The target was a bacterial dTDP-fucosamine acetyltransferase.

Target sequence: MTTYNIRFATEEDIPQIIELCAAHAEFEQASYDATGKAEELKKHLFIAKNDVKCLVVEMNKELVGYATFIKQFSTWDANFYVYLDCLFMNEKARNLGIGLQLMEEIKAYAKNEECSVIQWQTPNFNVNAIRFYKRLGATSKSKERFSWNV

Starting binder: MSPKLRRLLEQYAALQRQYAYALRQHARIRRRIARGDKTGGSSTDPDDDPDDDFYQDEDASLDDLYKQVGEVIVGHKEQLAELAAEIIAEAARQ

Co-folded model of the target and the binder:
């Protein structure tokens, strides 16, 4: 029987979340080193008092997707918004509308937290995701993303 | 309200949204089958919902998808009943 559930992650999910992060990085043509990540994810998702949230998509007892997001402050709006850090689903999650449902759950979180906007980024080569986000009604802007090691 | 009861109520609300969506998708697929469509992929019918998954398999059988979504509906209904029982039991511990 095919079943799925979108729910907040628990500590028991960490090994499969790491597998999804690796698959996500591969899809985005990036590297992912899993060394030490189980302990850091446990700390930052479940023990530390921060606002990082993680939703998982469970299908037939297997995780097939995840999303991480956090409340961020906007100085210009003098208010908080939700920043979507990661969103990924593997091929087993296709054709069931789970991508839309996951976005709807993040939106429900944002409304409950009295945030009026969700912001995120995706690589410009990810044309399918960009098409999907535009169909949701999201708008985009081009910006340079800088990184400076400390 | 206890933190456990709050979590259960939130889970229940989320699953209700997922159940409602599955019902809508099941009806959409049934309509596509009734008009002769055989495979997934984007519908050109303006009355259909937009495509809602960026990992679509355009060659997937609509008959198979209809069956899969029907199973999702049954599963969600069962999970809602289980959560309702847990909510009642947790509320009674007040």
């Amino acid at each position: 029987m095919t079943t799925y559930n979108i729910r907040f992650a628990t500590e028991e999910d960490i090994p499969q979340i790491i597998e999804l992060c690796a698959a996500h990085a591969e899809f985005e043509q990036a590297s992912y080193d899993a060394t030490g990540k189980a302990e850091e994810l446990k700390k930052h998702l479940f023990i530390a008092k921060n606002d990082v949230k993680c939703l998982v998509v469970e299908m037939n007892k297997e995780l097939v997707g995840y999303a991480t997001f956090i409340k961020q402050f906007s100085t210009w709006d003098a208010n908080f918004y939700v920043y979507l850090d990661c969103l990924f689903m593997n091929e087993k999650a296709r054709n069931l509308g789970i991508g839309l449902q996951l976005m709807e759950e993040i939106k429900a979180y944002a409304k409950n937290e009295e945030c009026s906007v969700i912001q995120w980024q995706t690589p410009n080569f990810n044309v399918n995701a960009i098409r999907f986000y535009k169909r949701l009604g999201a708008t985009s802007k081009s910006k340079e993303r800088f990184s400076w090691n400390v | 309200m206890s933190p456990k009861l709050r979590r259960l109520l939130e889970q229940y609300a989320a699953l209700q949204r997922q159940y409602a969506y599955a019902l809508r998708q099941h009806a959409r697929i049934r309509r596509r089958i009734a008009r002769g469509d055989k495979t997934g992929g984007s519908s050109t019918d303006p009355d259909d919902d937009p495509d809602d998954d960026f990992y679509q398999d355009e060659d997937a059988s609509l008959d198979d998808l209809y069956k899969q979504v029907g199973e999702v509906i049954v599963g969600h209904k069962e999970q809602l009943a289980e959560l309702a029982a847990e909510i009642i039991a947790e509320a009674a511990r007040q």

Every structure and outcome here was predicted by computer, and none was measured in an experiment.

The first variant made the edit H76I in the binder's second helix, where the histidine lay against target Y4 and hydrogen-bonded to its backbone. This edit was predicted to strongly disfavor binding. The complex could no longer be modelled with confidence, leaving no new contacts to read. Isoleucine's side chain cannot form a hydrogen bond, which was a likely cause. The starting design remained the incumbent, the best so far.

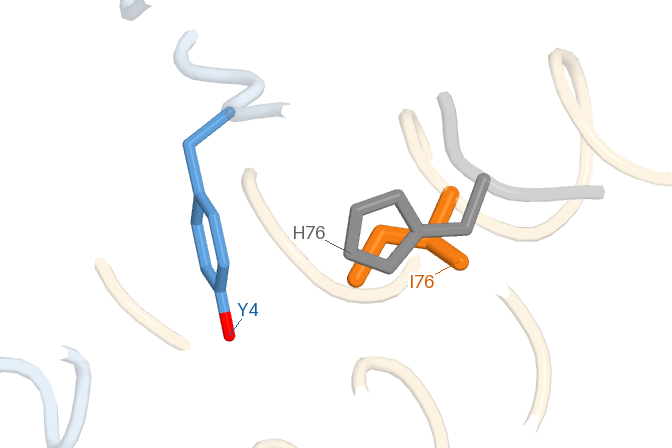
H76I beside target Y4, with the old side chain in gray, the new one in orange and the target in blue. Each close-up shows one of several predicted models, with close polar atoms joined by dashes; the text goes by what most predictions agree on, which may be fewer bonds.

E78D shortened a nearby glutamate that only grazed target M1. Swapped into the incumbent, it made little difference to predicted binding and was not kept. The aspartate found no lasting partner, and although contacts appeared elsewhere, including binder Q56 with target N95, position 78 itself seemed to contribute little.

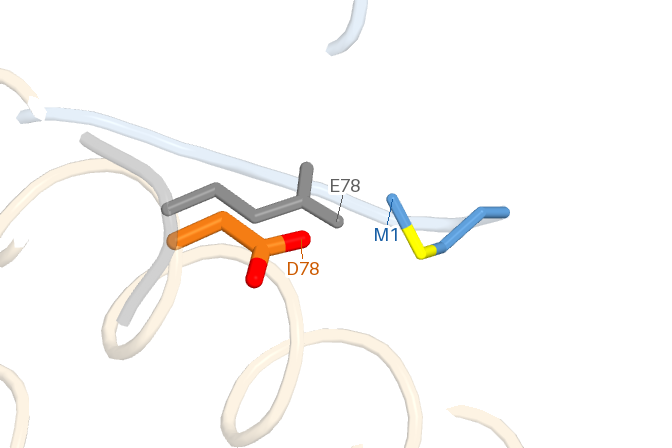
E78D beside target M1.

The binder was next altered by Q25K, at a first-helix glutamine with no stable contact to the target. Its predicted grip tightened greatly, and this variant became the incumbent. The lysine hydrogen-bonded to the backbone of target N95 and rested against L96. Its longer reach probably let the amino group find a backbone carbonyl while its carbon chain covered the leucine.

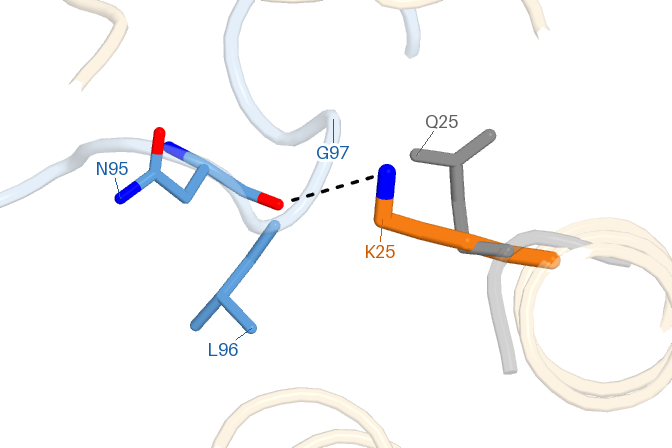
Q25K with target N95, L96 and G97.

K25R and E71S came together. Binder K25 had engaged target N95 and L96, while E71, in the second helix, lay against target M1 and T2 and hydrogen-bonded to T2's backbone and side chain. The pair strongly disfavored modelled binding and was dropped. Arginine extended the contacts to target G97, but serine lost M1 and the bond to T2's side chain, and binder D53 let go of target I98. Either the shorter serine or a loop disturbed by the bulkier arginine could have been responsible.

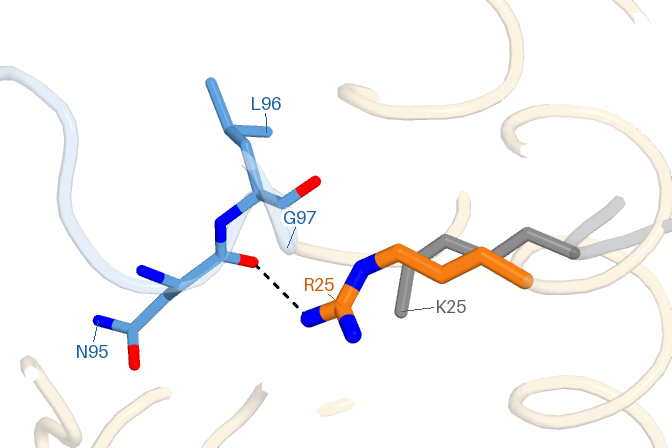
K25R with target N95, L96 and G97.

D51E lengthened an aspartate in the binder's loop that rested on target R135. Placed in the incumbent, it left predicted binding about the same and was not carried forward. The glutamate kept that contact and added a salt bridge to target R131. Such a bridge may barely repay the cost of pulling water off both charges and restraining flexible side chains.

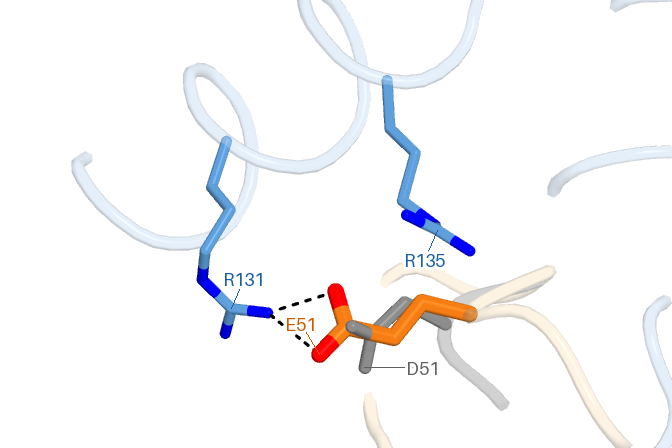
D51E with target R131 and R135.

H76L replaced the histidine that bonded to the backbone of target Y4. The binder's computed grip loosened sharply, and histidine stayed. Leucine only brushed target Y4 and N5, and a new hydrogen bond from binder Q79 to target N5 did not compensate. With isoleucine and leucine both faring badly, this site appeared to need histidine's polar ring more than hydrophobic bulk.

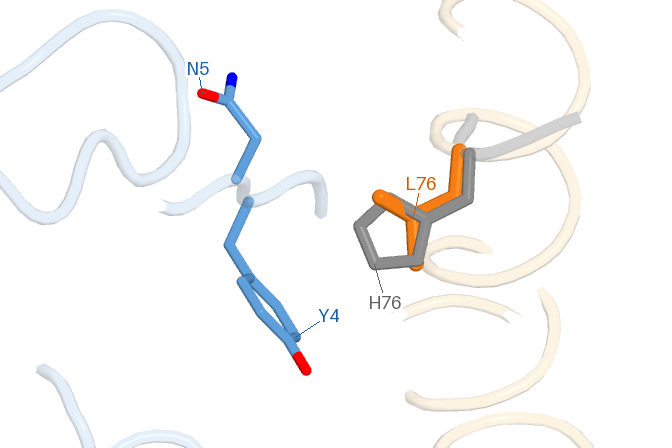
H76L with target Y4 and N5.

Q68L changed a second-helix glutamine that sat against target T2. The edit was predicted to disfavor binding and was set aside. Leucine still touched T2, but hydrogen bonds disappeared elsewhere, from binder K25 to the backbone of target N95 and from binder Y55 to that of target M89. The cost may therefore have been indirect, through a shift in how neighboring parts of the binder sat.

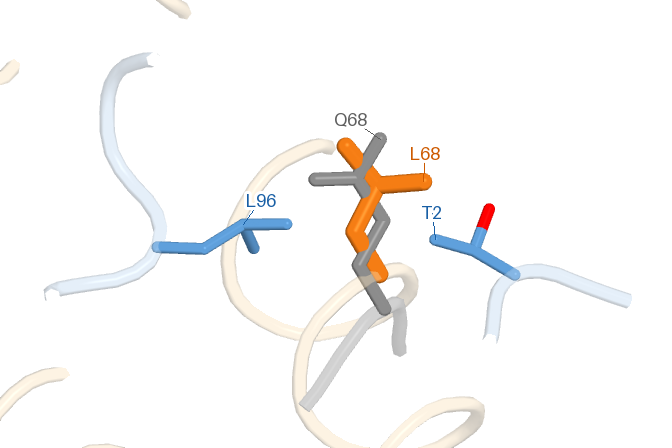
Q68L with target T2 and L96.

Another variant combined Y55D with Q68M. In the loop, binder Y55 had spread across target M89, N90, E91 and R94, bonding to the backbones of M89 and N95, while Q68 touched target T2. Swapped into the incumbent, these edits impaired predicted binding and were discarded. Aspartate retained only R94 and the main-chain bond to N95, whereas methionine kept T2 and added target L96. Losing the broad aromatic ring was a plausible cause, though replacing Q68 alone had also been costly.

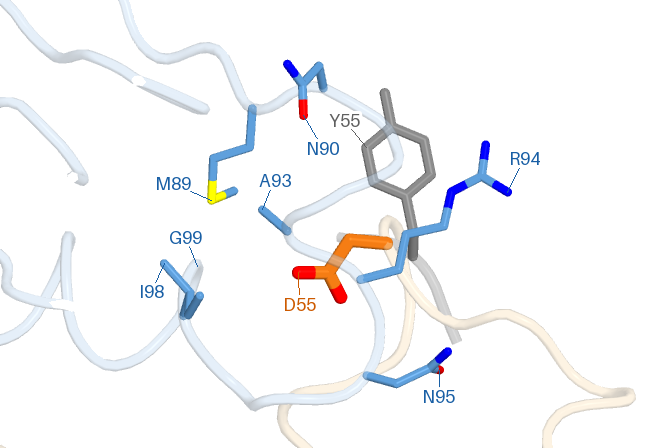
Y55D with target residues including M89, N90, R94 and N95.

E71K reversed the charge of the glutamate that held target M1 and T2. The binder's modelled hold weakened, so the incumbent stood. Lysine made only glancing contact with those residues, and the hydrogen bonds to T2 were gone. The start of the target chain probably suited a hydrogen-bond acceptor, a role that lysine's side chain cannot fill.

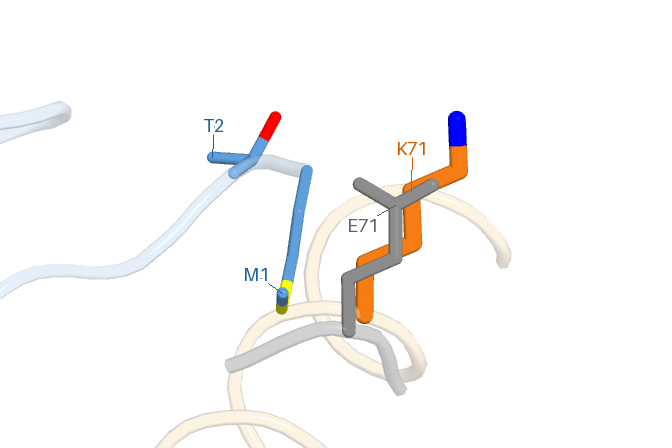
E71K with target M1 and T2.

D51W and D53E were made together in the loop. Binder D51 had rested on target R135, and D53 had hydrogen-bonded along the target backbone from L96 through G99. The pair disfavored binding in the prediction and was not kept. Tryptophan simply stayed on R135. The glutamate's bonds shifted to target N95, L96 and G97, and binder Y55 lost its main-chain bond to N95. The longer acid may have fitted this backbone turn poorly, although a cost from tryptophan could not be excluded.

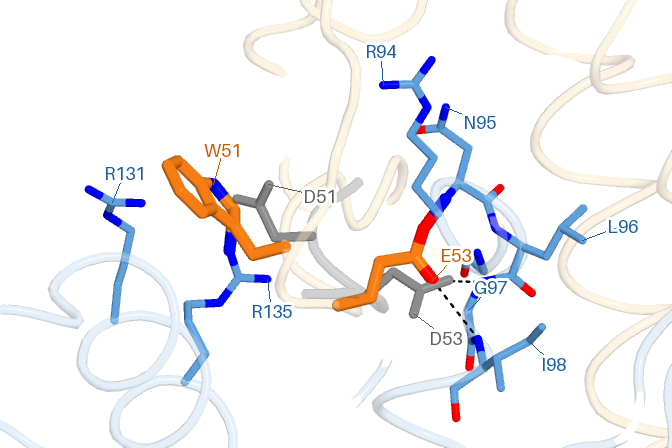
D53E and D51W with target A93 through I98, R131 and R135.

D52E lengthened the loop aspartate that touched target G97 and L100 and shared a main-chain hydrogen bond with L100. In the incumbent, it did not appreciably alter computed binding, and aspartate was retained. Glutamate lost G97 but preserved the interactions with L100. A bond between backbones does not directly involve the side chain, which probably explained the tolerance.

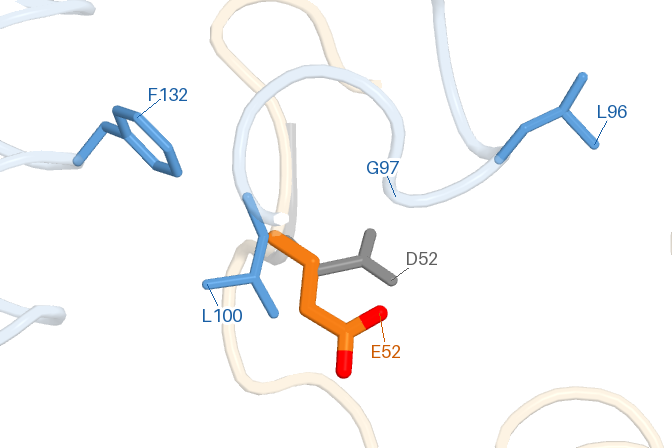
D52E with target L96, G97, L100 and F132.

The binder was then altered by D57R and V72R. The backbone of loop residue D57 had bonded to target N95, while V72, in the second helix, nestled against target T2 and Y4 and paired its backbone with T2's. The predicted grip loosened drastically, and neither edit was kept. No reliable arrangement of the complex emerged. Arginine may have been too large for the valine's place, or repelled by target R94 at position 57, but the effects could not be separated.

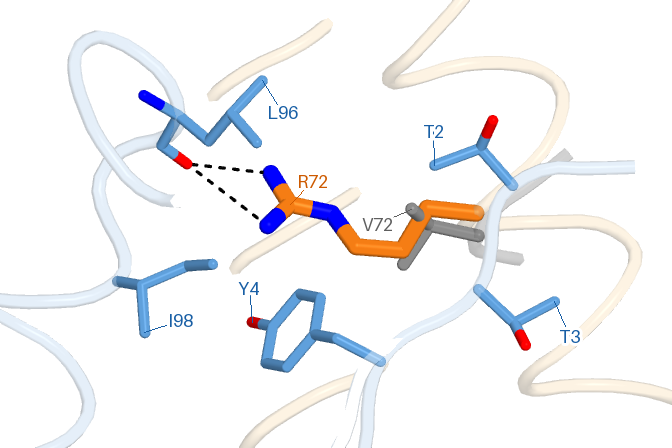
V72R with target T2, T3, Y4, L96 and I98.

Q11N shortened a first-helix glutamine that had no persistent partner on the target. This edit was predicted to favor binding and joined Q25K in the incumbent. Asparagine lay against target R7 and hydrogen-bonded to the backbone of F8, and neighboring binder E10 also settled onto F8. The shorter amide probably matched the distance to this target strand, with less flexibility to give up.

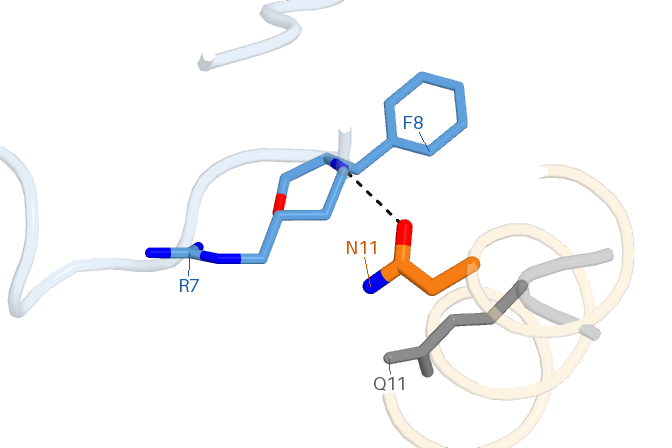
Q11N with target R7 and F8.

L65F enlarged a second-helix leucine that leaned on target N95. Swapped into the incumbent, it impaired modelled binding and was dropped. Phenylalanine still touched N95, but binder Y55 lost its main-chain bond to that residue, and binder Q18 and Q79 lost contact with target Y4 and N5, respectively. The rigid ring may have crowded the surrounding interface.

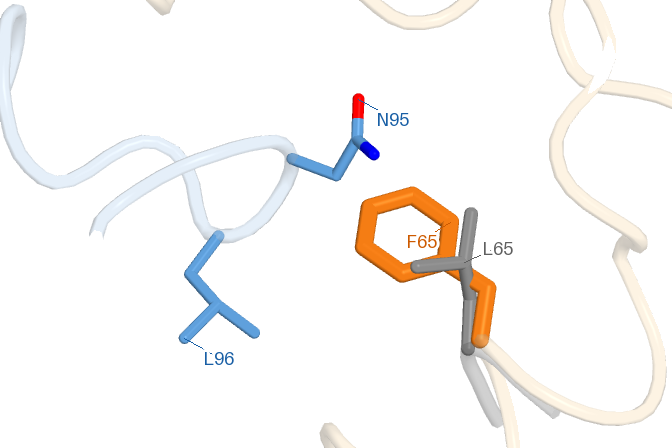
L65F with target N95 and L96.

Y21K and F54Y changed two aromatic residues at once. Binder Y21, in the first helix, had covered target L100 and Q101, and loop residue F54 had sat among target L87, M89, G99, A129, F132 and Y133. The binder's expected grip became much looser, and the incumbent stayed. Lysine kept the old partners and added a salt bridge to target E104, but the new tyrosine reached only M89 and F132, and binder D52 lost its backbone bond to L100. A hydroxyl probably suited that largely hydrophobic pocket poorly, though removing the ring at 21 may also have hurt.

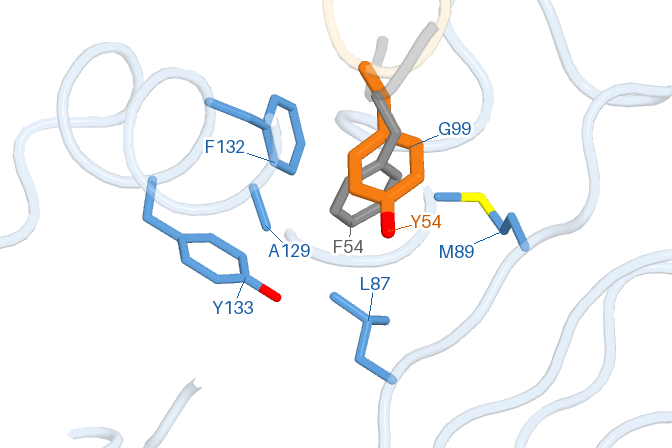
F54Y with target L87, M89, G99, A129, F132 and Y133.

G40L and D51Y both fell in the binder's loop, where G40 had no regular target contact and D51 touched target R135. Together they favored predicted binding, and both entered the incumbent. Tyrosine hydrogen-bonded to target R131 and lay across R131, F132 and R135, while leucine only skimmed target N95. The contacts pointed to tyrosine, whose ring and hydroxyl suit an arginine-rich surface, but neither edit was tested alone.

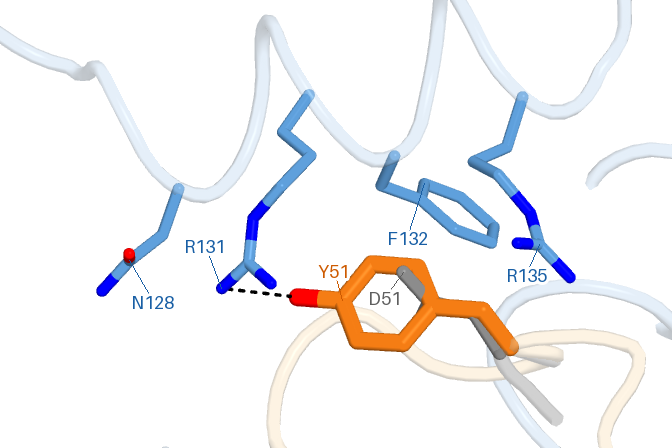
D51Y with target N128, R131, F132 and R135.

E78D was tried again in this new background, where the glutamate still only brushed target M1. The swap left computed binding essentially unchanged and was not adopted. Aspartate again had no consistent partner, supporting the idea that this position lay at the margin of the interface.

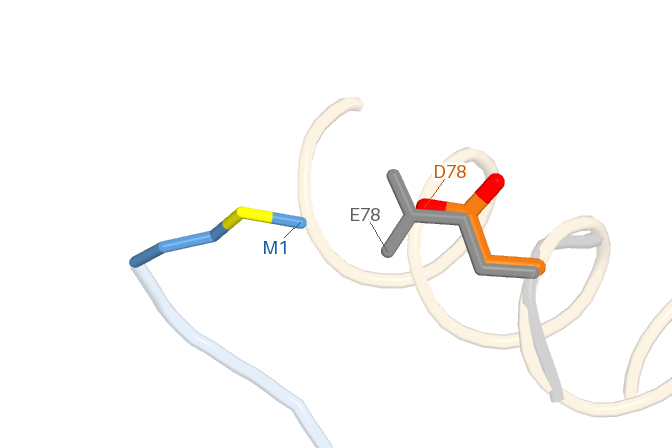
E78D near target M1.

The binder was also altered by D53T and L65M. D53 had bonded to the target backbone from L96 through G99, and L65 had touched target N95. The predicted grip loosened, and both edits were rejected. Methionine preserved the N95 contact, but threonine lost the aspartate's hydrogen bonds and barely reached the target, and binder Y51 no longer lay against target R131 and F132. Losing a carboxylate suited to backbone NH groups was the likelier cause, though methionine may have contributed.

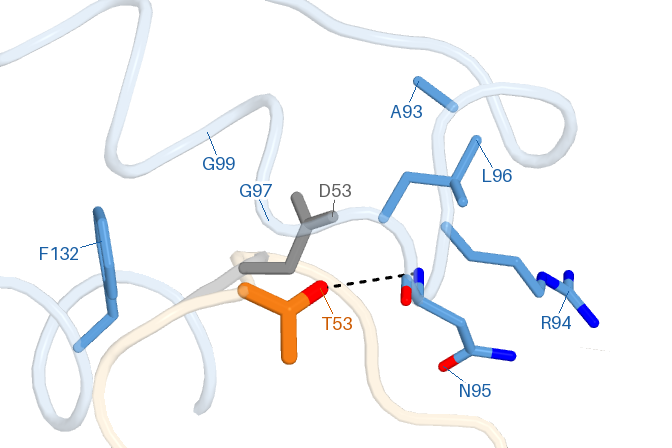
D53T with target residues including R94, N95, L96, G97 and G99.

The best design overall carried Q11N, Q25K, G40L and D51Y. It had a confidently modelled interface and was predicted to bind far better than the start.

Final binder: MSPKLRRLLENYAALQRQYAYALRKHARIRRRIARGDKTLGSSTDPDDDPYDDFYQDEDASLDDLYKQVGEVIVGHKEQLAELAAEIIAEAARQ

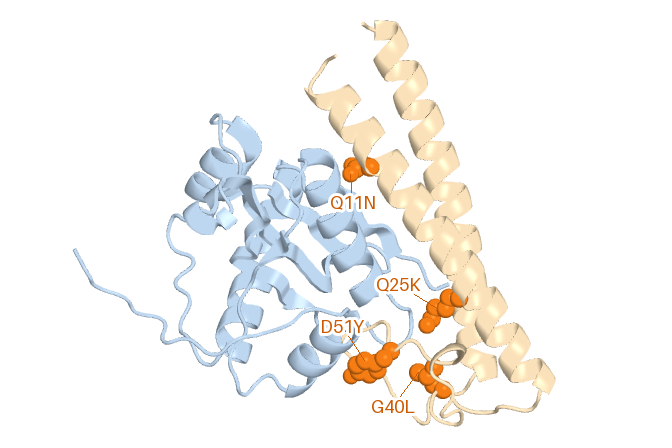
The whole final complex, with the target in pale blue, the binder in pale orange and side chains that differ from the start as orange spheres.

Taken together, the predictions favor a binder that offers well-placed polar groups to the target's exposed backbone. That means lysine at binder position 25 for target N95, asparagine at 11 for F8, glutamate at 71 for T2 and histidine at 76 for Y4, each supported by a single edit. A short aspartate at 53 also appears preferred for target L96 through G99, though it was changed only alongside other edits.

Paired edits likewise suggest keeping aromatic side chains in the binder's loop: phenylalanine at 54 for the hydrophobic pocket, tyrosine at 55 over target M89 and R94, and tyrosine at 51, which arrived with leucine at 40, against target R131 and R135. Around them, the favored design retains binder L65 and Q68 and, on less direct evidence, Y21, D57 and V72.

The predictions argue against aliphatic replacements at binder positions 68 and 76, a positive charge at 71 and a bulky ring at 65. Exchanging aspartate and glutamate at 51, 52 or 78 offers little, even when a salt bridge appears. Above all, they favor side chains that add contact while leaving the existing hydrogen bonds to the target's backbone intact.